Designing a minibinder against the phosphatase YwlE

A phenylalanine sits in a loop of our target, with an aspartate, a glycine and an alanine close by in the sequence. The target is YwlE, a low molecular weight protein-tyrosine-phosphatase from Desulfallaceae.

Here is its sequence: MAKKKILFVCTGNTCRSPMAEELARRALTELYPEYRDIEFASAGLAALSNGGASCQAVCVLKEMGLDLSRHKSARVGPEDIESAVLVLTMTRAHRDHLKRLMPGDANKIFTLAEYAGSGKDIPDPFGAGLAVYRSVAEELDKLSRAMLRRFIQGLSLT

And here is our starting minibinder, 63 residues long: QPVRFLTEEEVEEEWRMRREIVRLAKKLGKEEEMHELWNEFSADILRRERRFLRRLRRKARRQ

Predicted starting complex, target first:
Amino acid sequence: MAKKKILFVCTGNTCRSPMAEELARRALTELYPEYRDIEFASAGLAALSNGGASCQAVCVLKEMGLDLSRHKSARVGPEDIESAVLVLTMTRAHRDHLKRLMPGDANKIFTLAEYAGSGKDIPDPFGAGLAVYRSVAEELDKLSRAMLRRFIQGLSLT
Amino acid sequence: QPVRFLTEEEVEEEWRMRREIVRLAKKLGKEEEMHELWNEFSADILRRERRFLRRLRRKARRQ
Repeated sequence: MAKKKILFVCTGNTCRSPMAEELARRALTELYPEYRDIEFASAGLAALSNGGASCQAVCVLKEMGLDLSRHKSARVGPEDIESAVLVLTMTRAHRDHLKRLMPGDANKIFTLAEYAGSGKDIPDPFGAGLAVYRSVAEELDKLSRAMLRRFIQGLSLT
Repeated sequence: QPVRFLTEEEVEEEWRMRREIVRLAKKLGKEEEMHELWNEFSADILRRERRFLRRLRRKARRQ
């Protein structure tokens, strides 16, 4: 069975997109455990290879019962976009940049927020304190659940 | 900047700049301005970051 990869993209792949990836994985298991062919990945437009998630992201997800300590940052490349069935960026700027890089894949590139039915970009917590990271993680959890509902409903309609 | 995927060296340079922005913004009490920069979601974010860093460096030299 071919895997359906959903790719989250932010700038550094140390904060927002790794958190979204792990939160979405948990949400899939909780809400749609019968869907075994959906997988998640994350990458960054300006990511260093093989870096870790930020300490704050690891800490916040640990508070939520999730382990981000094994995350390895990756820079997004064309193969990542081409192989994904859905690409979800943290901001409209990320989305628009990826669409310019990969115009042939533009129809599968959205912000997470817009795909989930919201209009607001997800702010970059880089350089901020733990409370901002918690707020971002809570928003990502909510949006990831809404995103999965839409994605799964789209599968049943085809 | 042309629309293209970044190399590892280019990424390293961008993150050196961003870390310096954080360091100077904290030193100068400009964290709110820094967060506003990064929350405005601009397509020209690199240019705006470089401009902000230049302003921070000028202010730091007066201190």

Every structure and outcome that follows is computed, so each binding verdict is a prediction, not a measurement.

That phenylalanine is the target's Phe126, and at the start the binder's Trp15, Val22 and Trp38 rest against it. The binder's opening loop lays Val3 on target Arg100 and Leu101, and Phe5 among Val76, Gly77, Pro78, Leu101 and Met102. Its first helix runs along target Ala46 to Ser49. Substitutions are always in the binder, and each trial is compared with the best sequence so far, the working design.

When V3Q, V11P, H35I and A43H are applied together, predicted binding weakens sharply, and no reliable pose emerges. Binder Val3 gives up a nonpolar side chain, and proline may distort the helix where Val11 meets target Ala46, Ala47 and Leu48. Binder His35 only grazes the target and Ala43 has no steady contact, but we cannot single out a culprit.

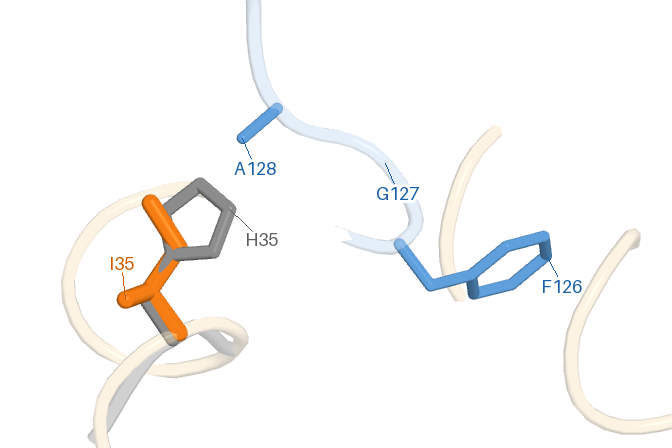
H35I is laid onto the earlier pose, with the old side chain gray, the new one orange, and target Phe126, Gly127 and Ala128 blue. The close-ups each come from a single predicted structure, whose polar contacts are dashed; some don't hold up in repeat predictions, and the text doesn't count them.

In the R18K variant, the modelled interaction is strengthened. The arginine, in the first helix, only brushes target Thr11 and Ala46, whereas lysine lies against Phe126, perhaps because its slimmer chain fits beside the ring. Binder Trp15 picks up target Thr14 and Leu48, while binder Glu8 and Glu12 let go of Leu48. R18K joins the working design.

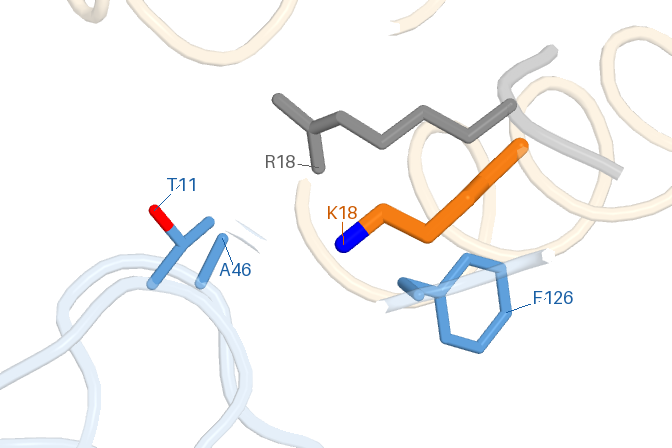
R18K is shown with target Thr11, Ala46 and Phe126.

For K18I, the predicted verdict is a severely impaired binder. Where lysine leans on target Phe126, isoleucine leaves us without a trustworthy pose. A short, branched side chain may lack the reach or the charge that suits this spot, so Lys18 stays.

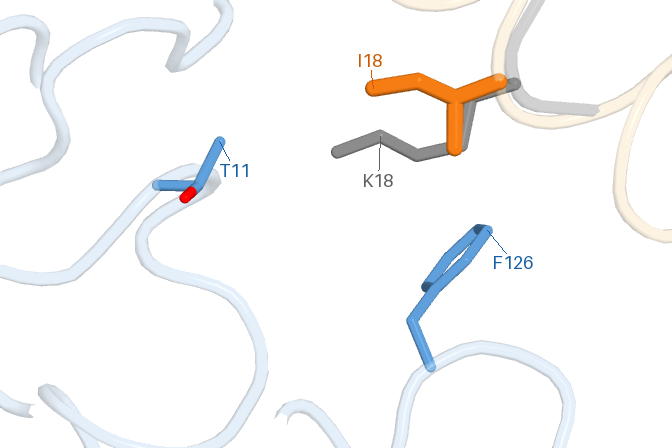
K18I is laid onto the earlier pose beside target Thr11 and Phe126.

Looking at A43S, the computed verdict is neutral. Alanine and serine in this binder loop both just skim target His97, so the added hydroxyl seems to have little to do. The working design is unchanged.

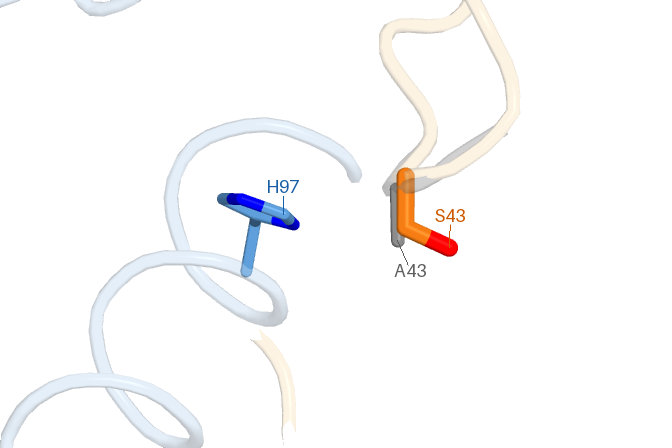
A43S is shown beside target His97.

When V3Y, K26Q, W38Y and F41T are applied, binding is expected to weaken greatly, and the binder cannot be placed with confidence. All the replaced residues touch the target: Val3 at His97, Arg100 and Leu101, Lys26 at the Gly127 backbone, Trp38 at Phe126, and Phe41 at Thr11, Leu45, His94 and His97. Lost aromatic surface is a plausible cause, though the effects are inseparable. We keep none.

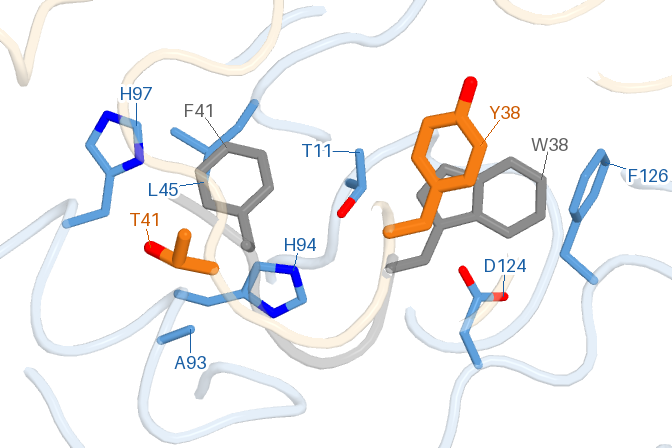
F41T and W38Y are shown with target residues including Leu45, His94, His97 and Phe126.

In the F5V variant, the predicted interaction is much weaker, with no dependable pose. Binder Phe5 spans the target patch from Val76 and Pro78 to Leu101 and Met102. Valine is also nonpolar, but probably too short to cover it.

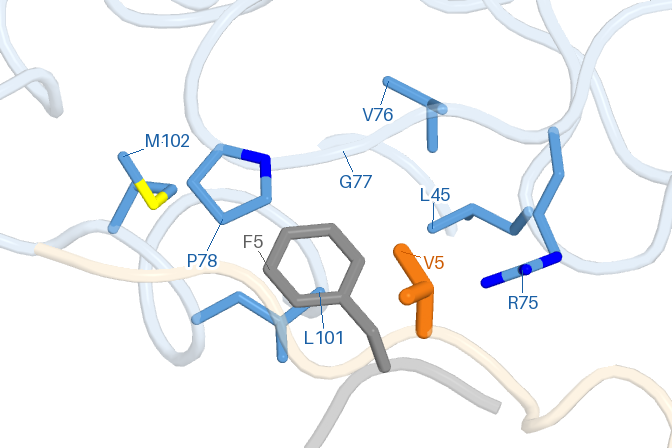
F5V is laid onto the earlier pose near target Val76, Pro78, Leu101 and Met102.

For F5D, the computed verdict is again a badly impaired binder whose position is uncertain. Aspartate removes the ring and would bring a charge to that same nonpolar patch, where shedding its water is likely costly. Phe5 remains.

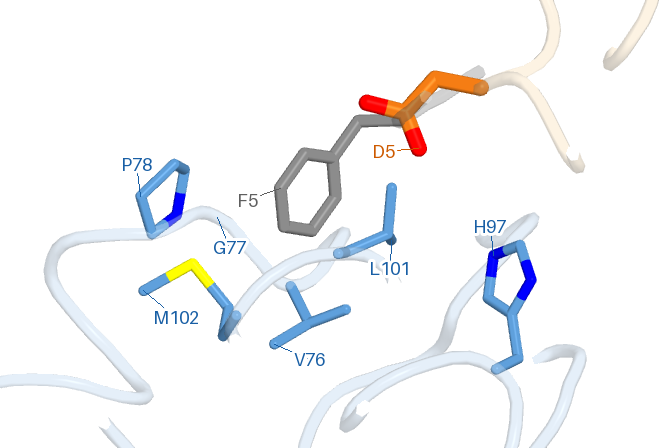
F5D is shown with target Val76, Pro78, Leu101 and Met102.

Looking at L6E, the predicted verdict is strongly unfavorable. This binder loop position keeps its backbone hydrogen bond to target Arg75 but loses leucine's packing on Ala46, whose methyl group is presumably a poor partner for a carboxylate. Binder Glu8 gains contacts, while Phe41 slips from target Thr11 and Leu45. We keep leucine.

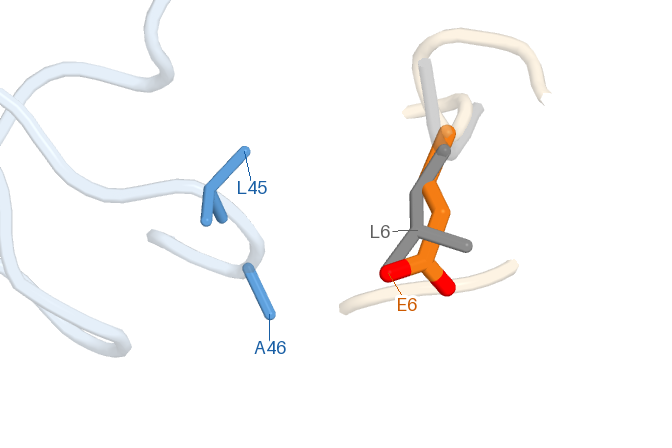
L6E is shown with target Leu45 and Ala46.

When Q1W, E8L, R19I and V22N are applied, modelled binding falls steeply, and the pose becomes unreliable. Binder Gln1 and Arg19 hardly reach the target, but Glu8 forms a salt bridge with target Arg75, and binder Val22 sits against Phe126 and Gly127. Losing the charge pair or making the valine site polar could each hurt. The set is dropped.

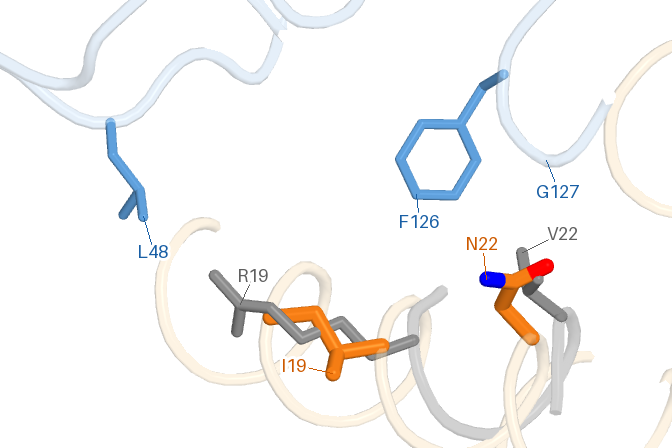
V22N and R19I are shown with target Leu48, Phe126 and Gly127.

In the L6W variant, the predicted interaction is weakened. Tryptophan retains both the packing on target Ala46 and the backbone bond to Arg75, so the contacts do not explain the loss. Leucine may simply be the better size, and it stays.

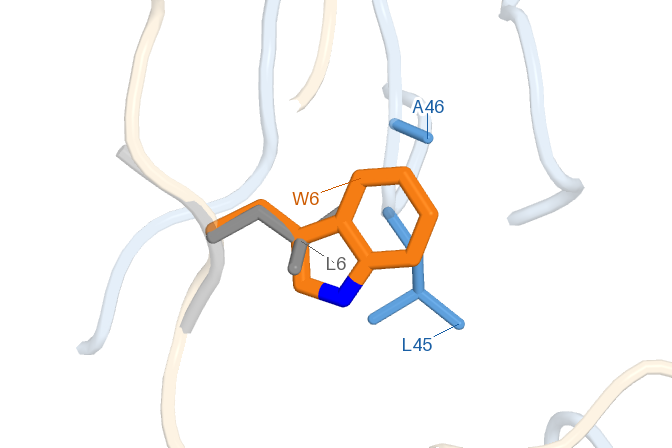
L6W is shown beside target Leu45 and Ala46.

For N39M, the computed verdict is a greatly impaired binder, with no settled pose. Binder Asn39, in the second helix, only grazes target Ala93 and Asp124, which explains little. Perhaps a longer side chain crowds this edge. We leave it out.

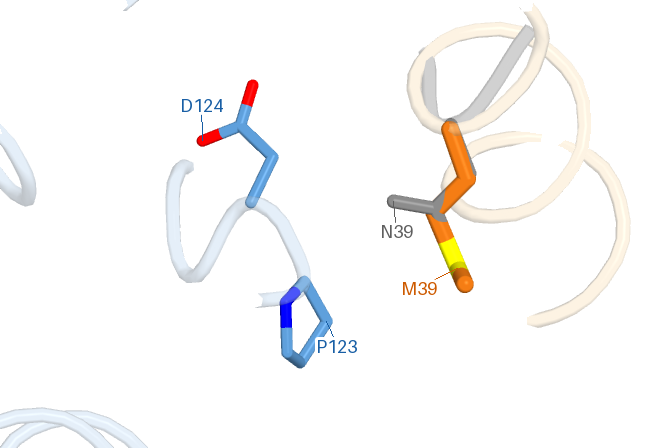
N39M is laid onto the earlier pose beside target Pro123 and Asp124.

Looking at R19M, the predicted verdict is favorable. A glancing contact with target Leu48 becomes a glancing one with Phe126. Binder Glu12 regains target Leu48, while binder Trp15 loses target Thr14 and its hydrogen bond to Ala46. The contacts give no clear reason, though an uncharged, flexible chain may suit these nonpolar neighbors. R19M is carried forward.

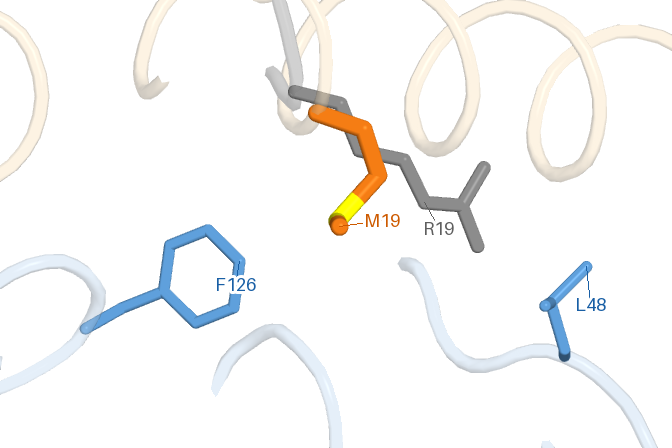
R19M is shown with target Leu48 and Phe126.

When F41Q is applied, binding is expected to weaken sharply, and no convincing pose is found. Binder Phe41 reaches from a loop to target Thr11, Leu45, His94 and His97. A flexible polar amide probably cannot fill that space as a flat ring does. Phe41 stays.

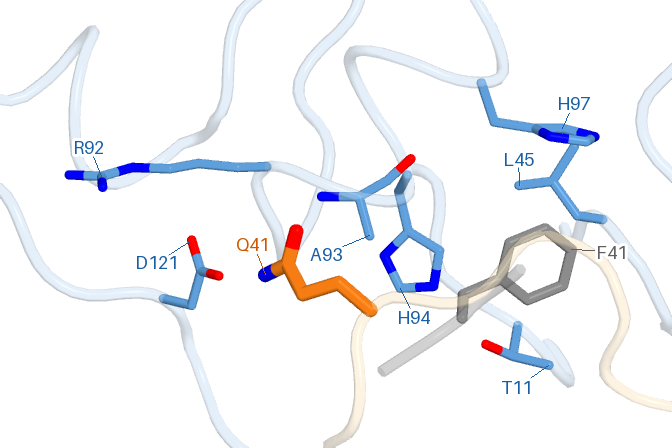
F41Q is laid onto the earlier pose near target Thr11, Leu45, His94 and His97.

In the variant with E14Y, K30L, N39A and A43S, the modelled interaction is strengthened. Binder Glu14 scarcely reaches target Ala46, whereas tyrosine settles against both Ala46 and Thr11. Binder Leu30 and Ala39 make no lasting contact, and Ser43 only skims target His97. Meanwhile binder Lys18 gains a salt bridge to target Asp124 and Trp15 recovers its bond to the Ala46 backbone, although binder Glu12 and His35 lose packing. The new ring is a tempting explanation, but no trial isolates it. All four enter the working design.

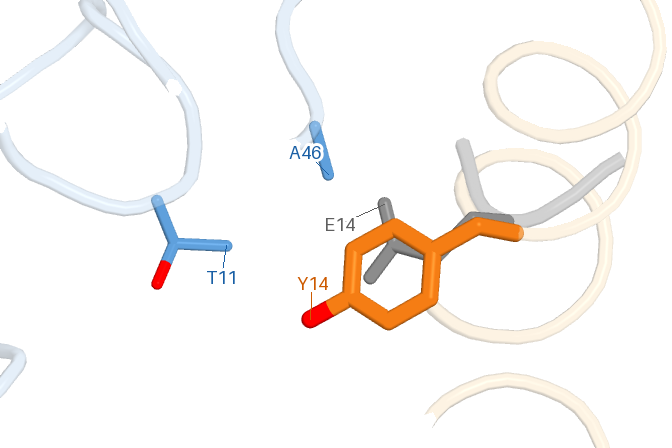
E14Y is shown with target Thr11 and Ala46.

For F41W, the predicted verdict is an impaired binder. Tryptophan keeps phenylalanine's partners, adds target Ala46 and Ala93, and hydrogen bonds to His97. Those gains cannot account for the decline, though the larger ring may fit only with strain. We retain phenylalanine.

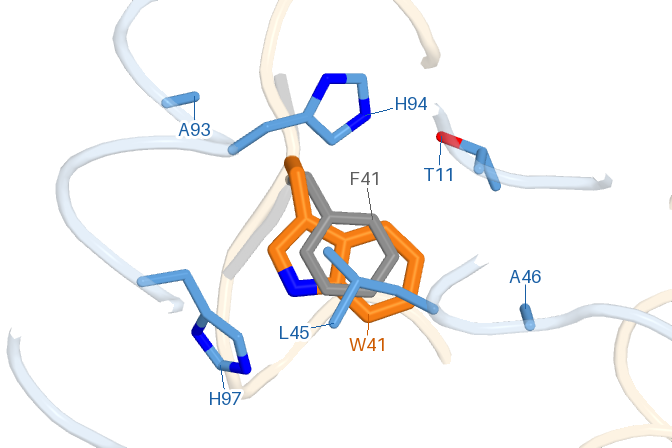
F41W is shown with target Thr11, Leu45, Ala46, Ala93, His94 and His97.

Looking at R4E, the computed verdict is strongly unfavorable. Arginine in the binder's opening loop lightly touches target His97 and Leu101, and glutamate just brushes Leu101. So small a change in contact leaves the result unexplained, although charge reversal could act at longer range. Arg4 stays.

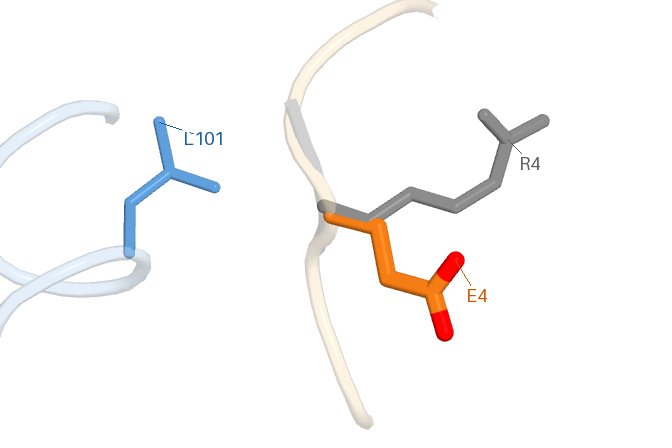
R4E is shown beside target Leu101.

When S42N is applied, predicted binding persists about unchanged. Both side chains in this binder loop merely graze target His97. Binder Phe41 adds a contact with target Ala46 to no evident benefit, and we do not adopt the substitution.

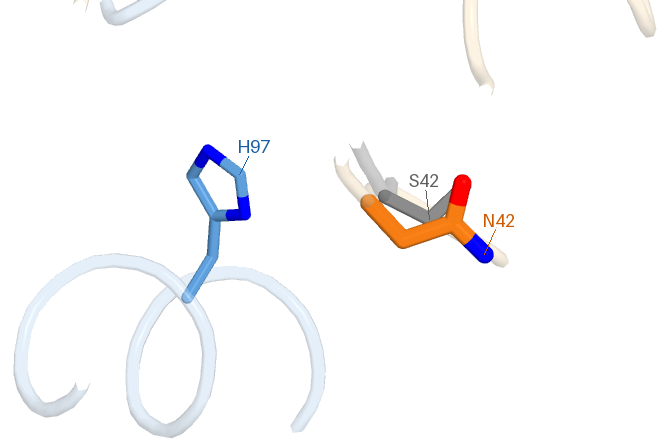
S42N is shown beside target His97.

In the E12Y variant, the modelled interaction is much weaker. Tyrosine in the first helix presses on target Leu48, which glutamate hardly touches, but binder Met19 and Trp38 both lose their packing against target Phe126. The local gain may come at the expense of a more valuable contact, and Glu12 remains.

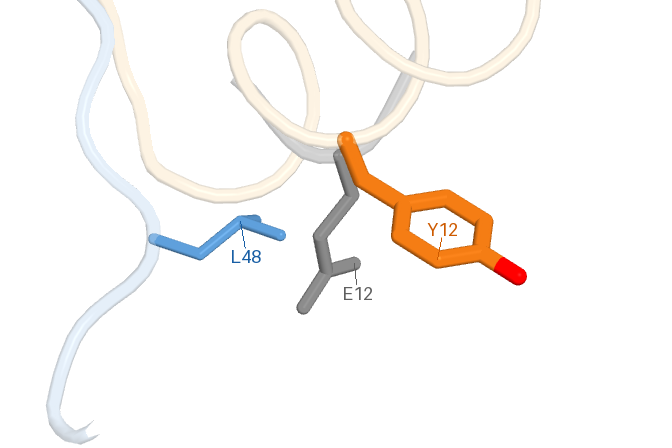
E12Y is shown beside target Leu48.

For E49F, the predicted verdict is an improved binder. Neither side chain at this third-helix position holds a target contact, so the effect is presumably indirect. Binder Met34, His35 and Trp38 gain packing on target Gly127, Ala128 and Asp124 respectively, while binder Leu6 loses its backbone bond to Arg75. The second helix may be settling differently. E49F is kept.

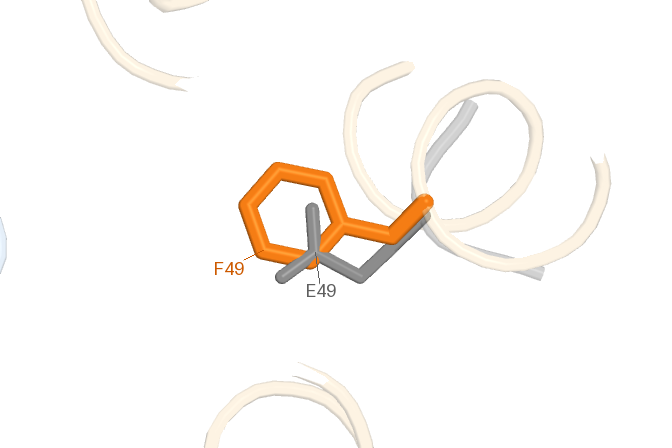
E49F is shown with no target residue near enough to draw.

The best design overall therefore carries E14Y, R18K, R19M, K30L, N39A, A43S and E49F. It is predicted to bind far better than the start, with a confidently modelled interface.

Its sequence is: QPVRFLTEEEVEEYWRMKMEIVRLAKKLGLEEEMHELWAEFSSDILRRFRRFLRRLRRKARRQ

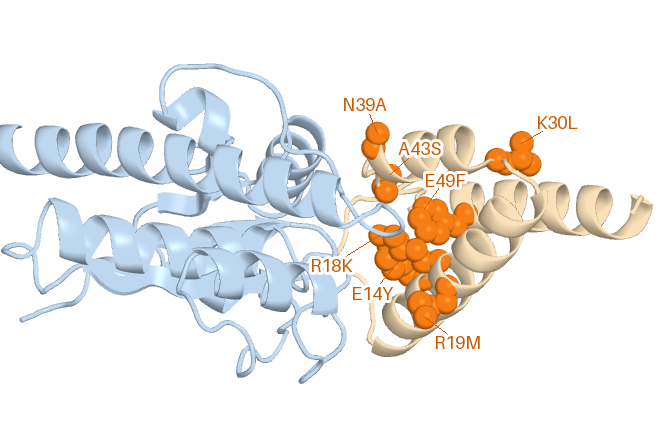
The whole final complex shows the target in pale blue, the binder in pale orange, and side chains that differ from the start as orange spheres.

So what does this target want? The predictions favor surrounding its Phe126 with the binder's Trp15, Lys18, Met19, Val22 and Trp38, with the lysine also pairing with target Asp124. They favor phenylalanine at binder position 5, on the patch around target Pro78 and Leu101, and at position 41, beside target His94 and His97. Nonpolar Val3, Leu6 and Val11 and aromatic Tyr14 extend the binder's footprint, the latter three converging on target Ala46.

They disfavor a small or charged residue at binder position 5, glutamine or tryptophan at 41, glutamate or tryptophan at 6, and isoleucine at 18. Even lightly engaged positions can be sensitive, as glutamate at 4 and methionine at 39 suggest. And an added contact need not improve predicted binding, particularly when the hold on target Phe126 loosens along with it.